The surface that this nanobody covered on YigI, a medium/long-chain acyl-CoA thioesterase from Burkholderiales, was a helical stretch near the amino terminus, offering acidic side chains, serines and a hydrophobic patch, together with a neighbouring loop bearing arginines and a proline.

The target sequence was: MSAEFTPDEAVSVMALSMPGCVRGLGITVDELGEGRASLRMPANEMSCREGEIFAGQALATLADTAMCFAVWSDGRGRRPIATVDLHVTFLRGGGKEDLLAHAEVIRSGKTLAFCRVSMVLAHSGKEIATAVATFSLPA

The starting nanobody was: EVQLVESGGGLVQPGRSLTLSCAASGFTFSRYNMGWYRQAPGKQRELVAAIVGTSTSYADSVKGRFTISRDNAKNSIYLQMNSLRPEDTALYYCAADNAIEAKSYWGQGTQVTVSS

In silico complex, binder last:
């Protein structure tokens, strides 16, 4: 409708507007739209701990980022939003392949948005973590 | 009116150099992070080089060959491209982004073609 969060803008945000610790994970954007975002994180030295297993800190970072992009994909576009809470459930270990985060808005209201994300290994399809989050939206 | 205007593209032989420039106007330049992107026909736009604060970063494919620099007094960024290869052929875009204002700006692009 008014402003759409586009793939070009998402590429700009990932490279120019994320802190170094997020930018270092090599996260890319696969899909955006209709209150959804699918992001991809490679398994590498920055995202993994010993044994090439995705670190919990990287999983939490990917979860927060993916759900933020889902909020921006809710039809109202990019705007300054803040994470209020983030709850990550680590289901099992996994690594050695790309991780996909499939985030979606559960509800996007006037002042709050509620999201969930599933994080699955790209080749094996194994879900290694899930998360939910609440975001504060600008007035 | 915000403008980002790229210049300096052209046709060059492999192994040669080019310098791209991007002149910005219509926003507070010093408050924006800046980058160079490129898009080859049929491919997705990809980051080439970025300046975020005082930190620079580069795509692996261009590290050691390309250098990004920034001149706030001239509201400009530059991309020095050395040892050019045919796979560097693309439309090169200047981009600006500010997280606080949640704004992105893009230039129209300048073509770089590397061929014998």
């Amino acid at each position: 409708m008014s402003a759409e969060f586009t793939p070009d803008e998402a590429v700009s945000v990932m490279a120019l507007s994320m802190p170094g610790c997020v930018r270092g994970l090599g996260i890319t954007v696969d899909e955006l739209g209709e209150g959804r975002a699918s992001l991809r994180m490679p398994a590498n030295e920055m995202s993994c701990r010993e044994g090439e297993i995705f670190a919990g800190q990287a999983l939490a970072t990917l979860a927060d980022t993916a759900m933020c992009f889902a909020v921006w994909s809710d039809g109202r576009g990019r705007r300054p939003i803040a994470t209020v809470d983030l709850h990550v459930t680590f289901l099992r270990g996994g690594g050695k392949e790309d991780l996909l985060a499939h985030a979606e808005v559960i509800r996007s209201g006037k002042t709050l948005a509620f999201c969930r994300v599933s994080m699955v290994l790209a080749h094996s399809g194994k879900e290694i973590a899930t998360a939910v989050a609440t975001f504060s939206l600008p007035a | 009116e915000v403008q980002l205007v790229e210049s300096g593209g052209g046709l060059v032989q492999p192994g040669r150099s080019l310098t791209l420039s991007c002149a910005a106007s219509g926003f507070t330049f010093s408050r924006y992070n800046m980058g160079w992107y490129r898009q080859a026909p049929g491919k997705q736009r990809e980051l080439v080089a970025a300046i975020v604060g005082t930190s620079t970063s580069y795509a692996d494919s261009v590290k050691g060959r390309f250098t990004i620099s920034r001149d706030n007094a001239k509201n400009s960024i530059y991309l020095q491209m050395n040892s050019l290869r045919p796979e560097d052929t693309a439309l090169y875009y200047c981009a600006a982004d500010n997280a606080i204002e949640a704004k992105s700006y893009w230039g129209q692009g300048t073509q770089v073609t590397v061929s014998s």

Every structure and every effect on binding here was a computer's judgement of a predicted interface, and none was measured. Numbering ran sequentially along each chain, with no antibody scheme.

At the start, the binder's Asn33, Val52 and Asp97 gathered around the target's Leu16. From the framework, Tyr37 and Leu47 met target Val11 and Ala15, while Arg45 and Trp106 met target Asp8. Each mutant was compared with its parent, the best design up to that point.

We began in CDR3 with asparagine 98 to serine. The asparagine had only grazed target Ser17 and Arg78. The mutant was predicted to bind more strongly than the parent, and the edit was kept. The backbone of Ser98 hydrogen-bonded to target Arg78, perhaps because a smaller side chain let the loop settle closer.

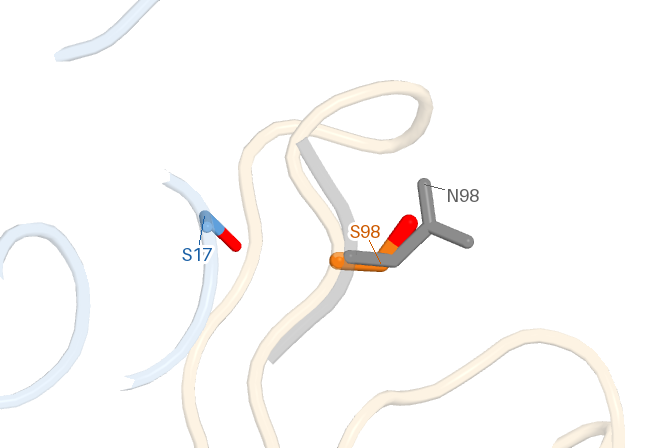
Asparagine 98 to serine is shown near target Ser17, with the old side chain gray, the new one orange and the target blue. Here and below, any dashes link polar atoms that lie close in one sampled model; only those that persist from model to model count as bonds in the text.

Alanine 50 to tryptophan enlarged a CDR2 residue that had brushed target Ala15 and Leu16. The call was a probable impairment, and a large one. The ring lay against both, but the binder's Asp97 lost its hydrogen bond to target Ser12, suggesting that the bulk had shifted the interface.

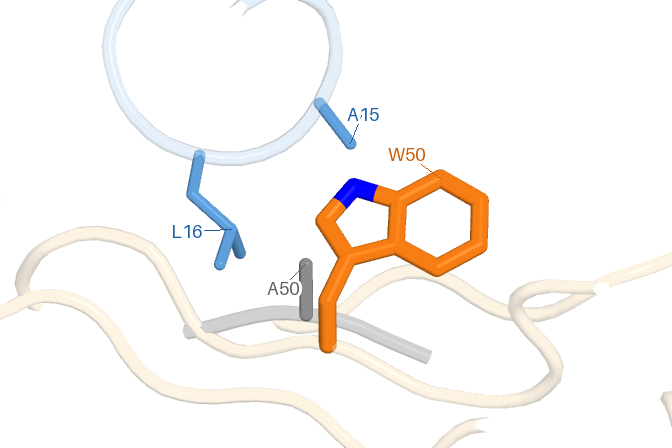
Alanine 50 to tryptophan is shown with target Ala15 and Leu16.

Lysine 103 to tyrosine replaced a CDR3 residue in faint contact with target Arg78. Predicted binding was much lower. The tyrosine only skimmed target Glu9 and Arg78, and the binder's Trp106 came off target Val11, changes that hardly explained so large a drop.

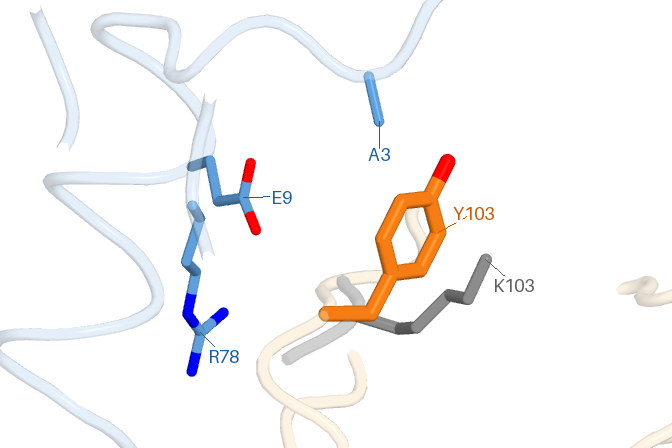
Lysine 103 to tyrosine is shown with target Ala3, Glu9 and Arg78.

Alanine 96 to valine altered a CDR3 residue that just reached target Leu16. The model estimated that this diminished binding. Valine made only glancing contacts, while the neighbouring Asp97 let go of target Ser12, so the branched side chain may have nudged it out of place.

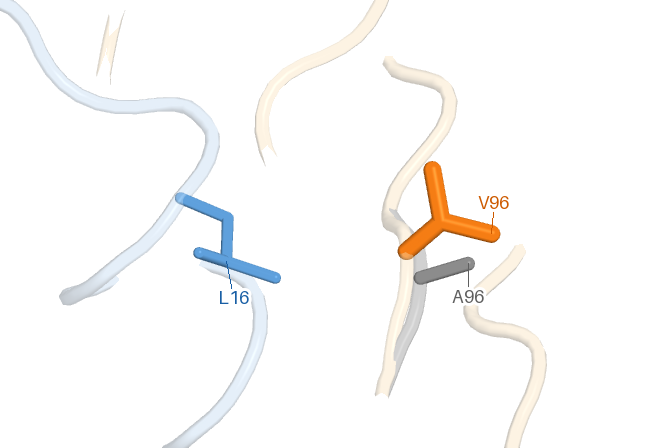
Alanine 96 to valine is shown with target Leu16.

In CDR1 came asparagine 33 to isoleucine. The asparagine had rested on target Leu16 and hydrogen-bonded to its backbone. This mutant was expected to bind far less strongly than the parent. It could not be placed reliably on the target, plausibly because isoleucine's side chain could not supply that bond.

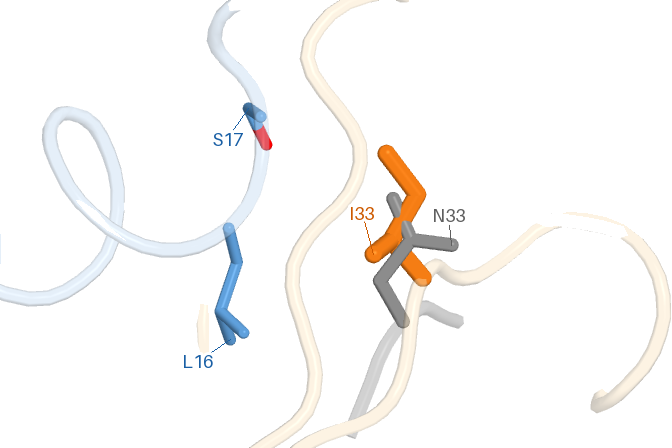
Asparagine 33 to isoleucine is shown with target Leu16 and Ser17.

Serine 57 to threonine changed a CDR2 residue with no consistent partner on the target. It was a probable improvement, and was carried forward. Threonine just reached target Arg23, too light a touch to account for the gain.

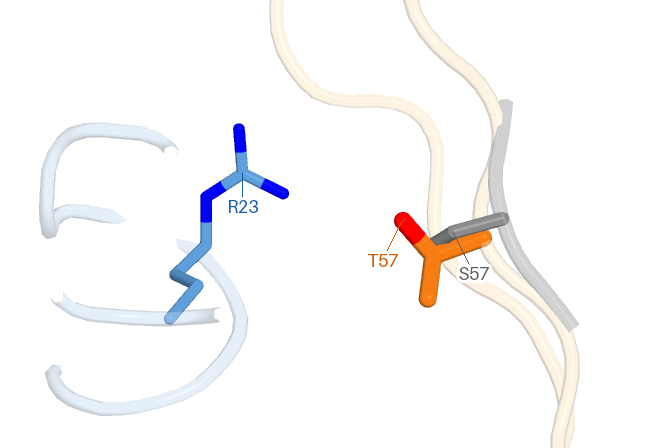
Serine 57 to threonine is shown with target Arg23.

Asparagine 33 to leucine revisited the residue bonded to the backbone of target Leu16. Computed binding was much lower. No dependable arrangement emerged, which suggested that similar size was no substitute for the amide.

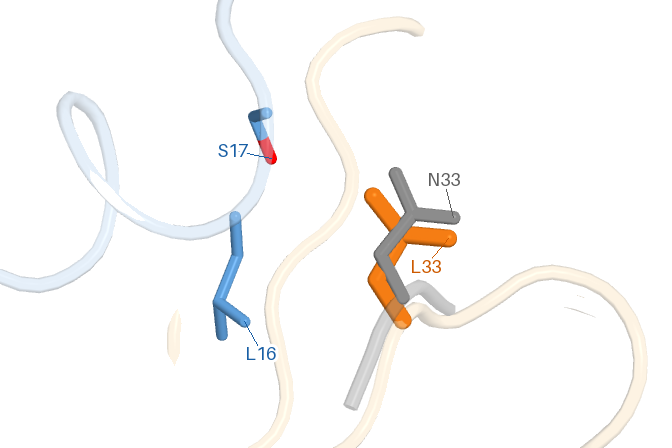
Asparagine 33 to leucine is shown with target Leu16 and Ser17.

Asparagine 33 to valine put a shorter, branched side chain at that same contact with target Leu16. The model estimated that binding was sharply diminished. The placement was again uncertain, and the missing hydrogen bond was the likeliest thread linking these hydrophobic replacements.

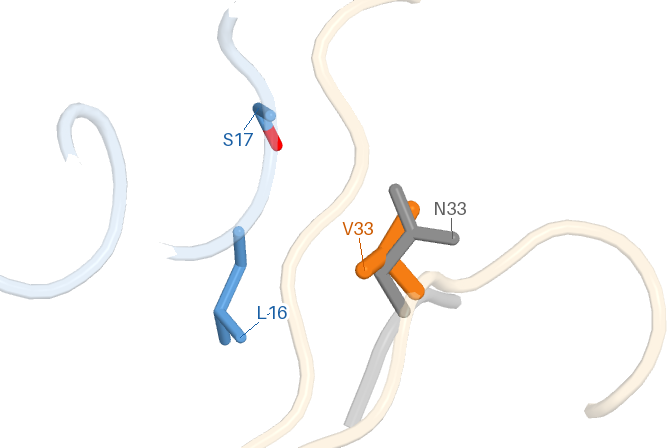
Asparagine 33 to valine is shown with target Leu16 and Ser17.

Serine 104 to lysine changed a CDR3 residue in light contact with target Glu9, Ser12 and Arg78. The mutant was predicted to bind far more weakly than the parent. With no trustworthy complex to inspect, we could only guess that lysine was too long, or was repelled by that arginine.

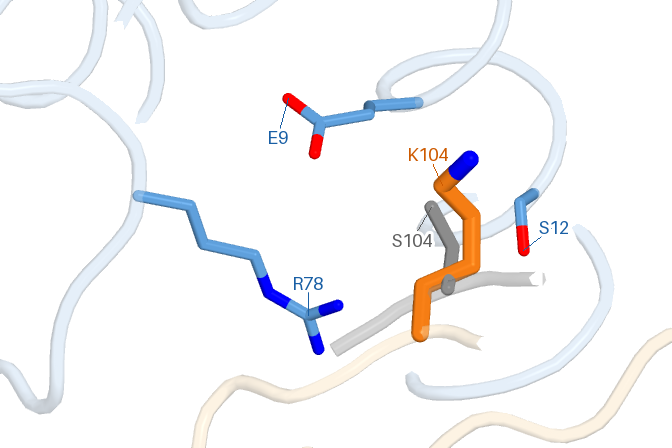
Serine 104 to lysine is shown with target Glu9, Ser12 and Arg78.

At the base of CDR3, alanine 95 to tryptophan replaced a residue that had grazed target Leu16. The result was a probable impairment. Tryptophan pressed against target Val11, Ser12 and Leu16 and hydrogen-bonded to the serine, but the binder's Tyr37 lost its bond to the valine's backbone. The new contacts apparently did not repay those they displaced.

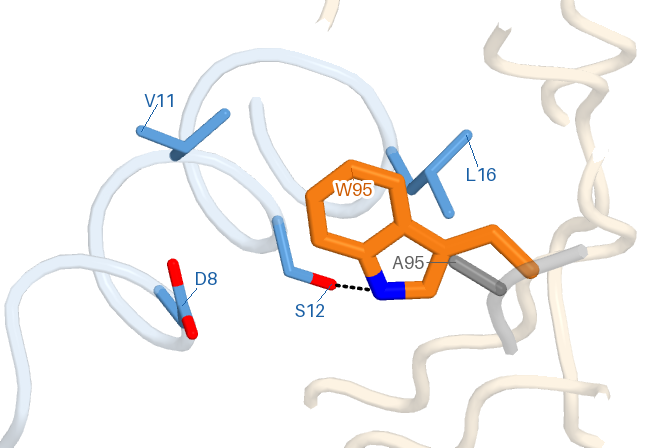
Alanine 95 to tryptophan is shown with target Asp8, Val11, Ser12 and Leu16.

Serine 104 to asparagine returned to the position bordering target Glu9, Ser12 and Arg78. Predicted binding was about steady, and the parent stayed. Asparagine leaned on target Glu9 and hydrogen-bonded to Ser12, gains perhaps cancelled by packing lost at the binder's Asp97 and Trp106.

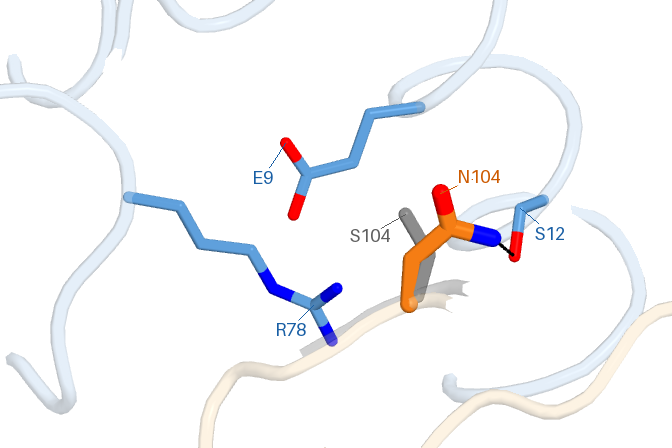
Serine 104 to asparagine is shown with target Glu9, Ser12 and Arg78.

Isoleucine 100 to glutamate put a charge where CDR3 had brushed target Pro80. The model estimated essentially no change in binding, and the edit was not kept. Glutamate found no lasting partner, so this position probably faced mostly solvent.

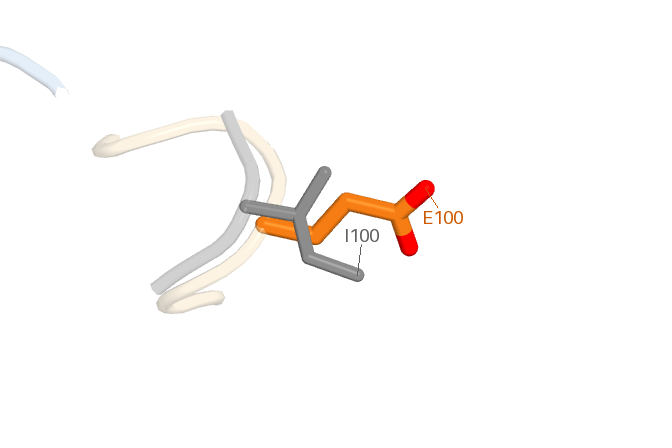
Isoleucine 100 to glutamate is shown with no target residue near enough to draw.

Serine 98 to aspartate replaced the residue whose backbone bonded to target Arg78. The mutant was expected to bind less strongly than the parent. That bond disappeared, and despite its charge, aspartate only skimmed target Arg78 and Ser17. The similarly shaped asparagine had done likewise, suggesting that size mattered more than charge here.

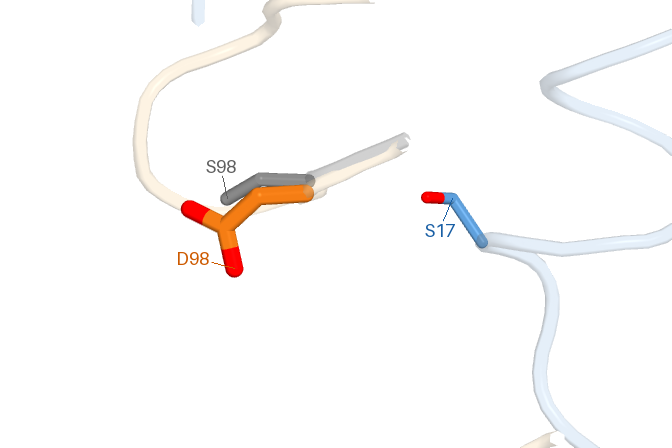
Serine 98 to aspartate is shown with target Ser17.

Alanine 102 to leucine extended a CDR3 side chain that already sat against target Arg78 and Arg79. It was a probable improvement, and this mutant became the parent. Leucine kept both contacts and reached target Pro80, while the binder's Ser104 engaged target Glu9 and Ser12. The proline ring and the arginines' hydrocarbon stems likely suited a larger hydrophobic partner.

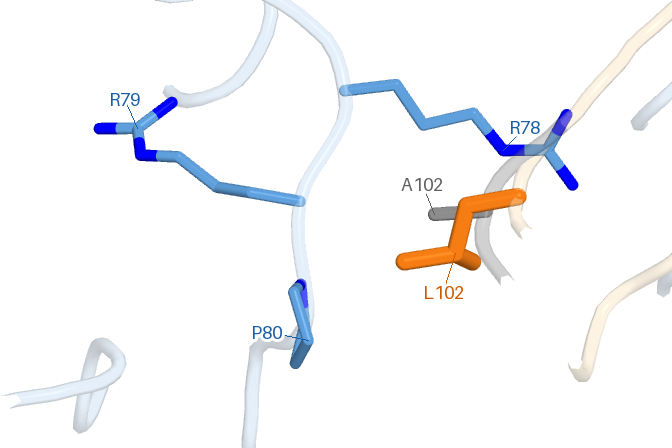
Alanine 102 to leucine is shown with target Arg78, Arg79 and Pro80.

Also in CDR3 came aspartate 97 to isoleucine. On the target, the aspartate had hydrogen-bonded to Ser12 and Ser17, formed a salt bridge with Arg78, and rested against Ser12, Val13 and Leu16. Modelled binding was much lower. The binder found no convincing placement, presumably because a hydrocarbon could not sustain that polar network.

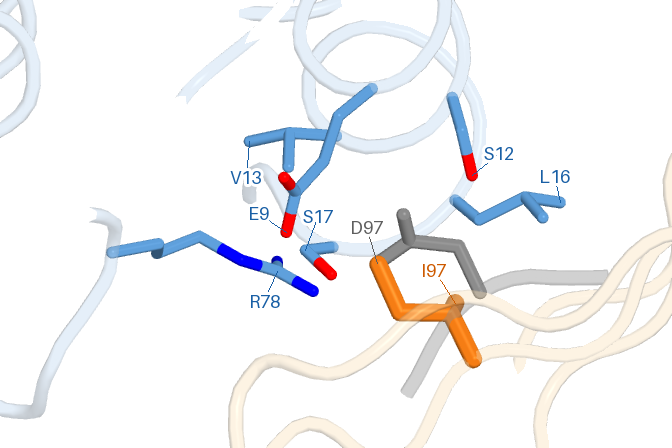
Aspartate 97 to isoleucine is shown with target Glu9, Ser12, Val13, Leu16, Ser17 and Arg78.

Glycine 35 to proline changed a CDR1 residue lying just within reach of target Leu16. The model estimated that this greatly diminished binding. The complex was too uncertain to read, though proline's rigid ring and missing amide hydrogen may have distorted the strand.

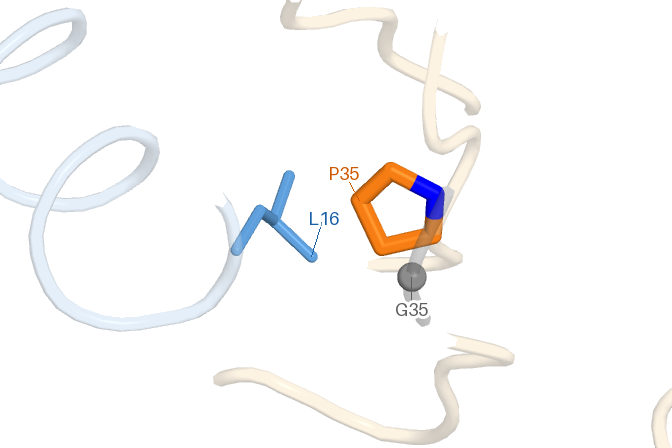
Glycine 35 to proline is shown with target Leu16.

Valine 52 to alanine shortened a CDR2 side chain that lay against target Leu16 and Arg23. The mutant was predicted to bind far less strongly than the parent. Alanine kept only a faint contact with the leucine. The binder's Asp97 and Ser104 lost their hydrogen bonds to target Ser12, and Asp97 came near the like-charged target Glu9, so valine probably helped seat the whole binder.

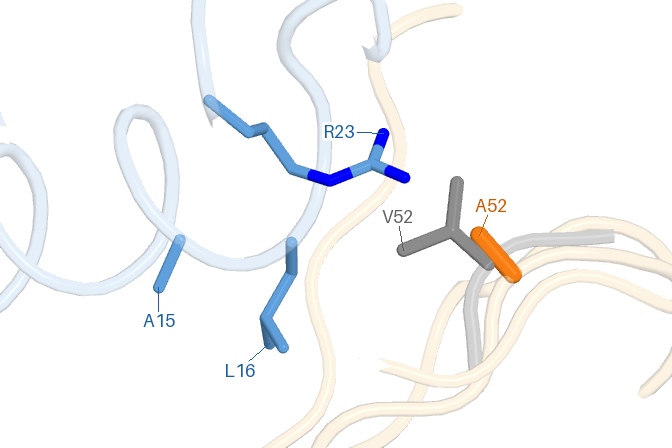
Valine 52 to alanine is shown with target Ala15, Leu16 and Arg23.

The best design overall combined asparagine 98 to serine, serine 57 to threonine and alanine 102 to leucine, and it was predicted to bind far better than the start, with a confidently modelled interface.

Its sequence was: EVQLVESGGGLVQPGRSLTLSCAASGFTFSRYNMGWYRQAPGKQRELVAAIVGTSTTYADSVKGRFTISRDNAKNSIYLQMNSLRPEDTALYYCAADSAIELKSYWGQGTQVTVSS

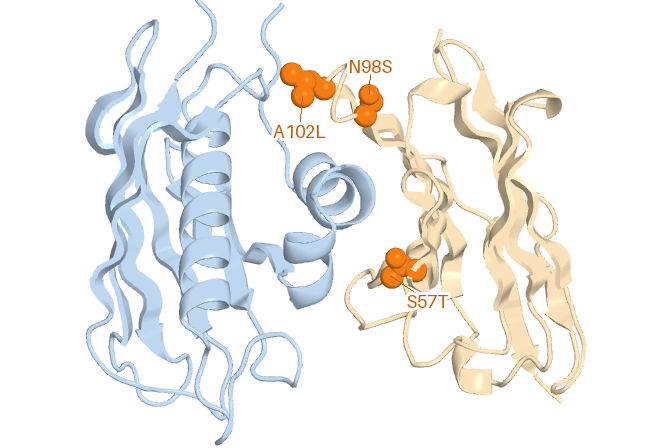
The final complex is shown with the target pale blue, the binder pale orange and the side chains that differ from the start as orange spheres.

So what did this target want? The predictions favored a binder that surrounded target Leu16 while satisfying the polar groups nearby: an amide at position 33 for that leucine's backbone, valine's hydrophobic bulk at 52, and a carboxylate at 97 for target Ser12, Ser17 and Arg78. The framework's Tyr37, Arg45, Leu47 and Trp106, never varied, held the helix from target Asp8 to Ala15. Around that core, the predictions favored a small serine at 98, threonine at 57, a compact polar residue at 104, and leucine at 102 against the target's loop.

They disfavored hydrophobic replacements at binder positions 33 and 97, trimming at 52, added bulk at 50, 95 and 96, proline at 35, aspartate at 98, tyrosine at 103 and lysine at 104. The predicted gains came from modest edits at the rim that left the central contacts intact.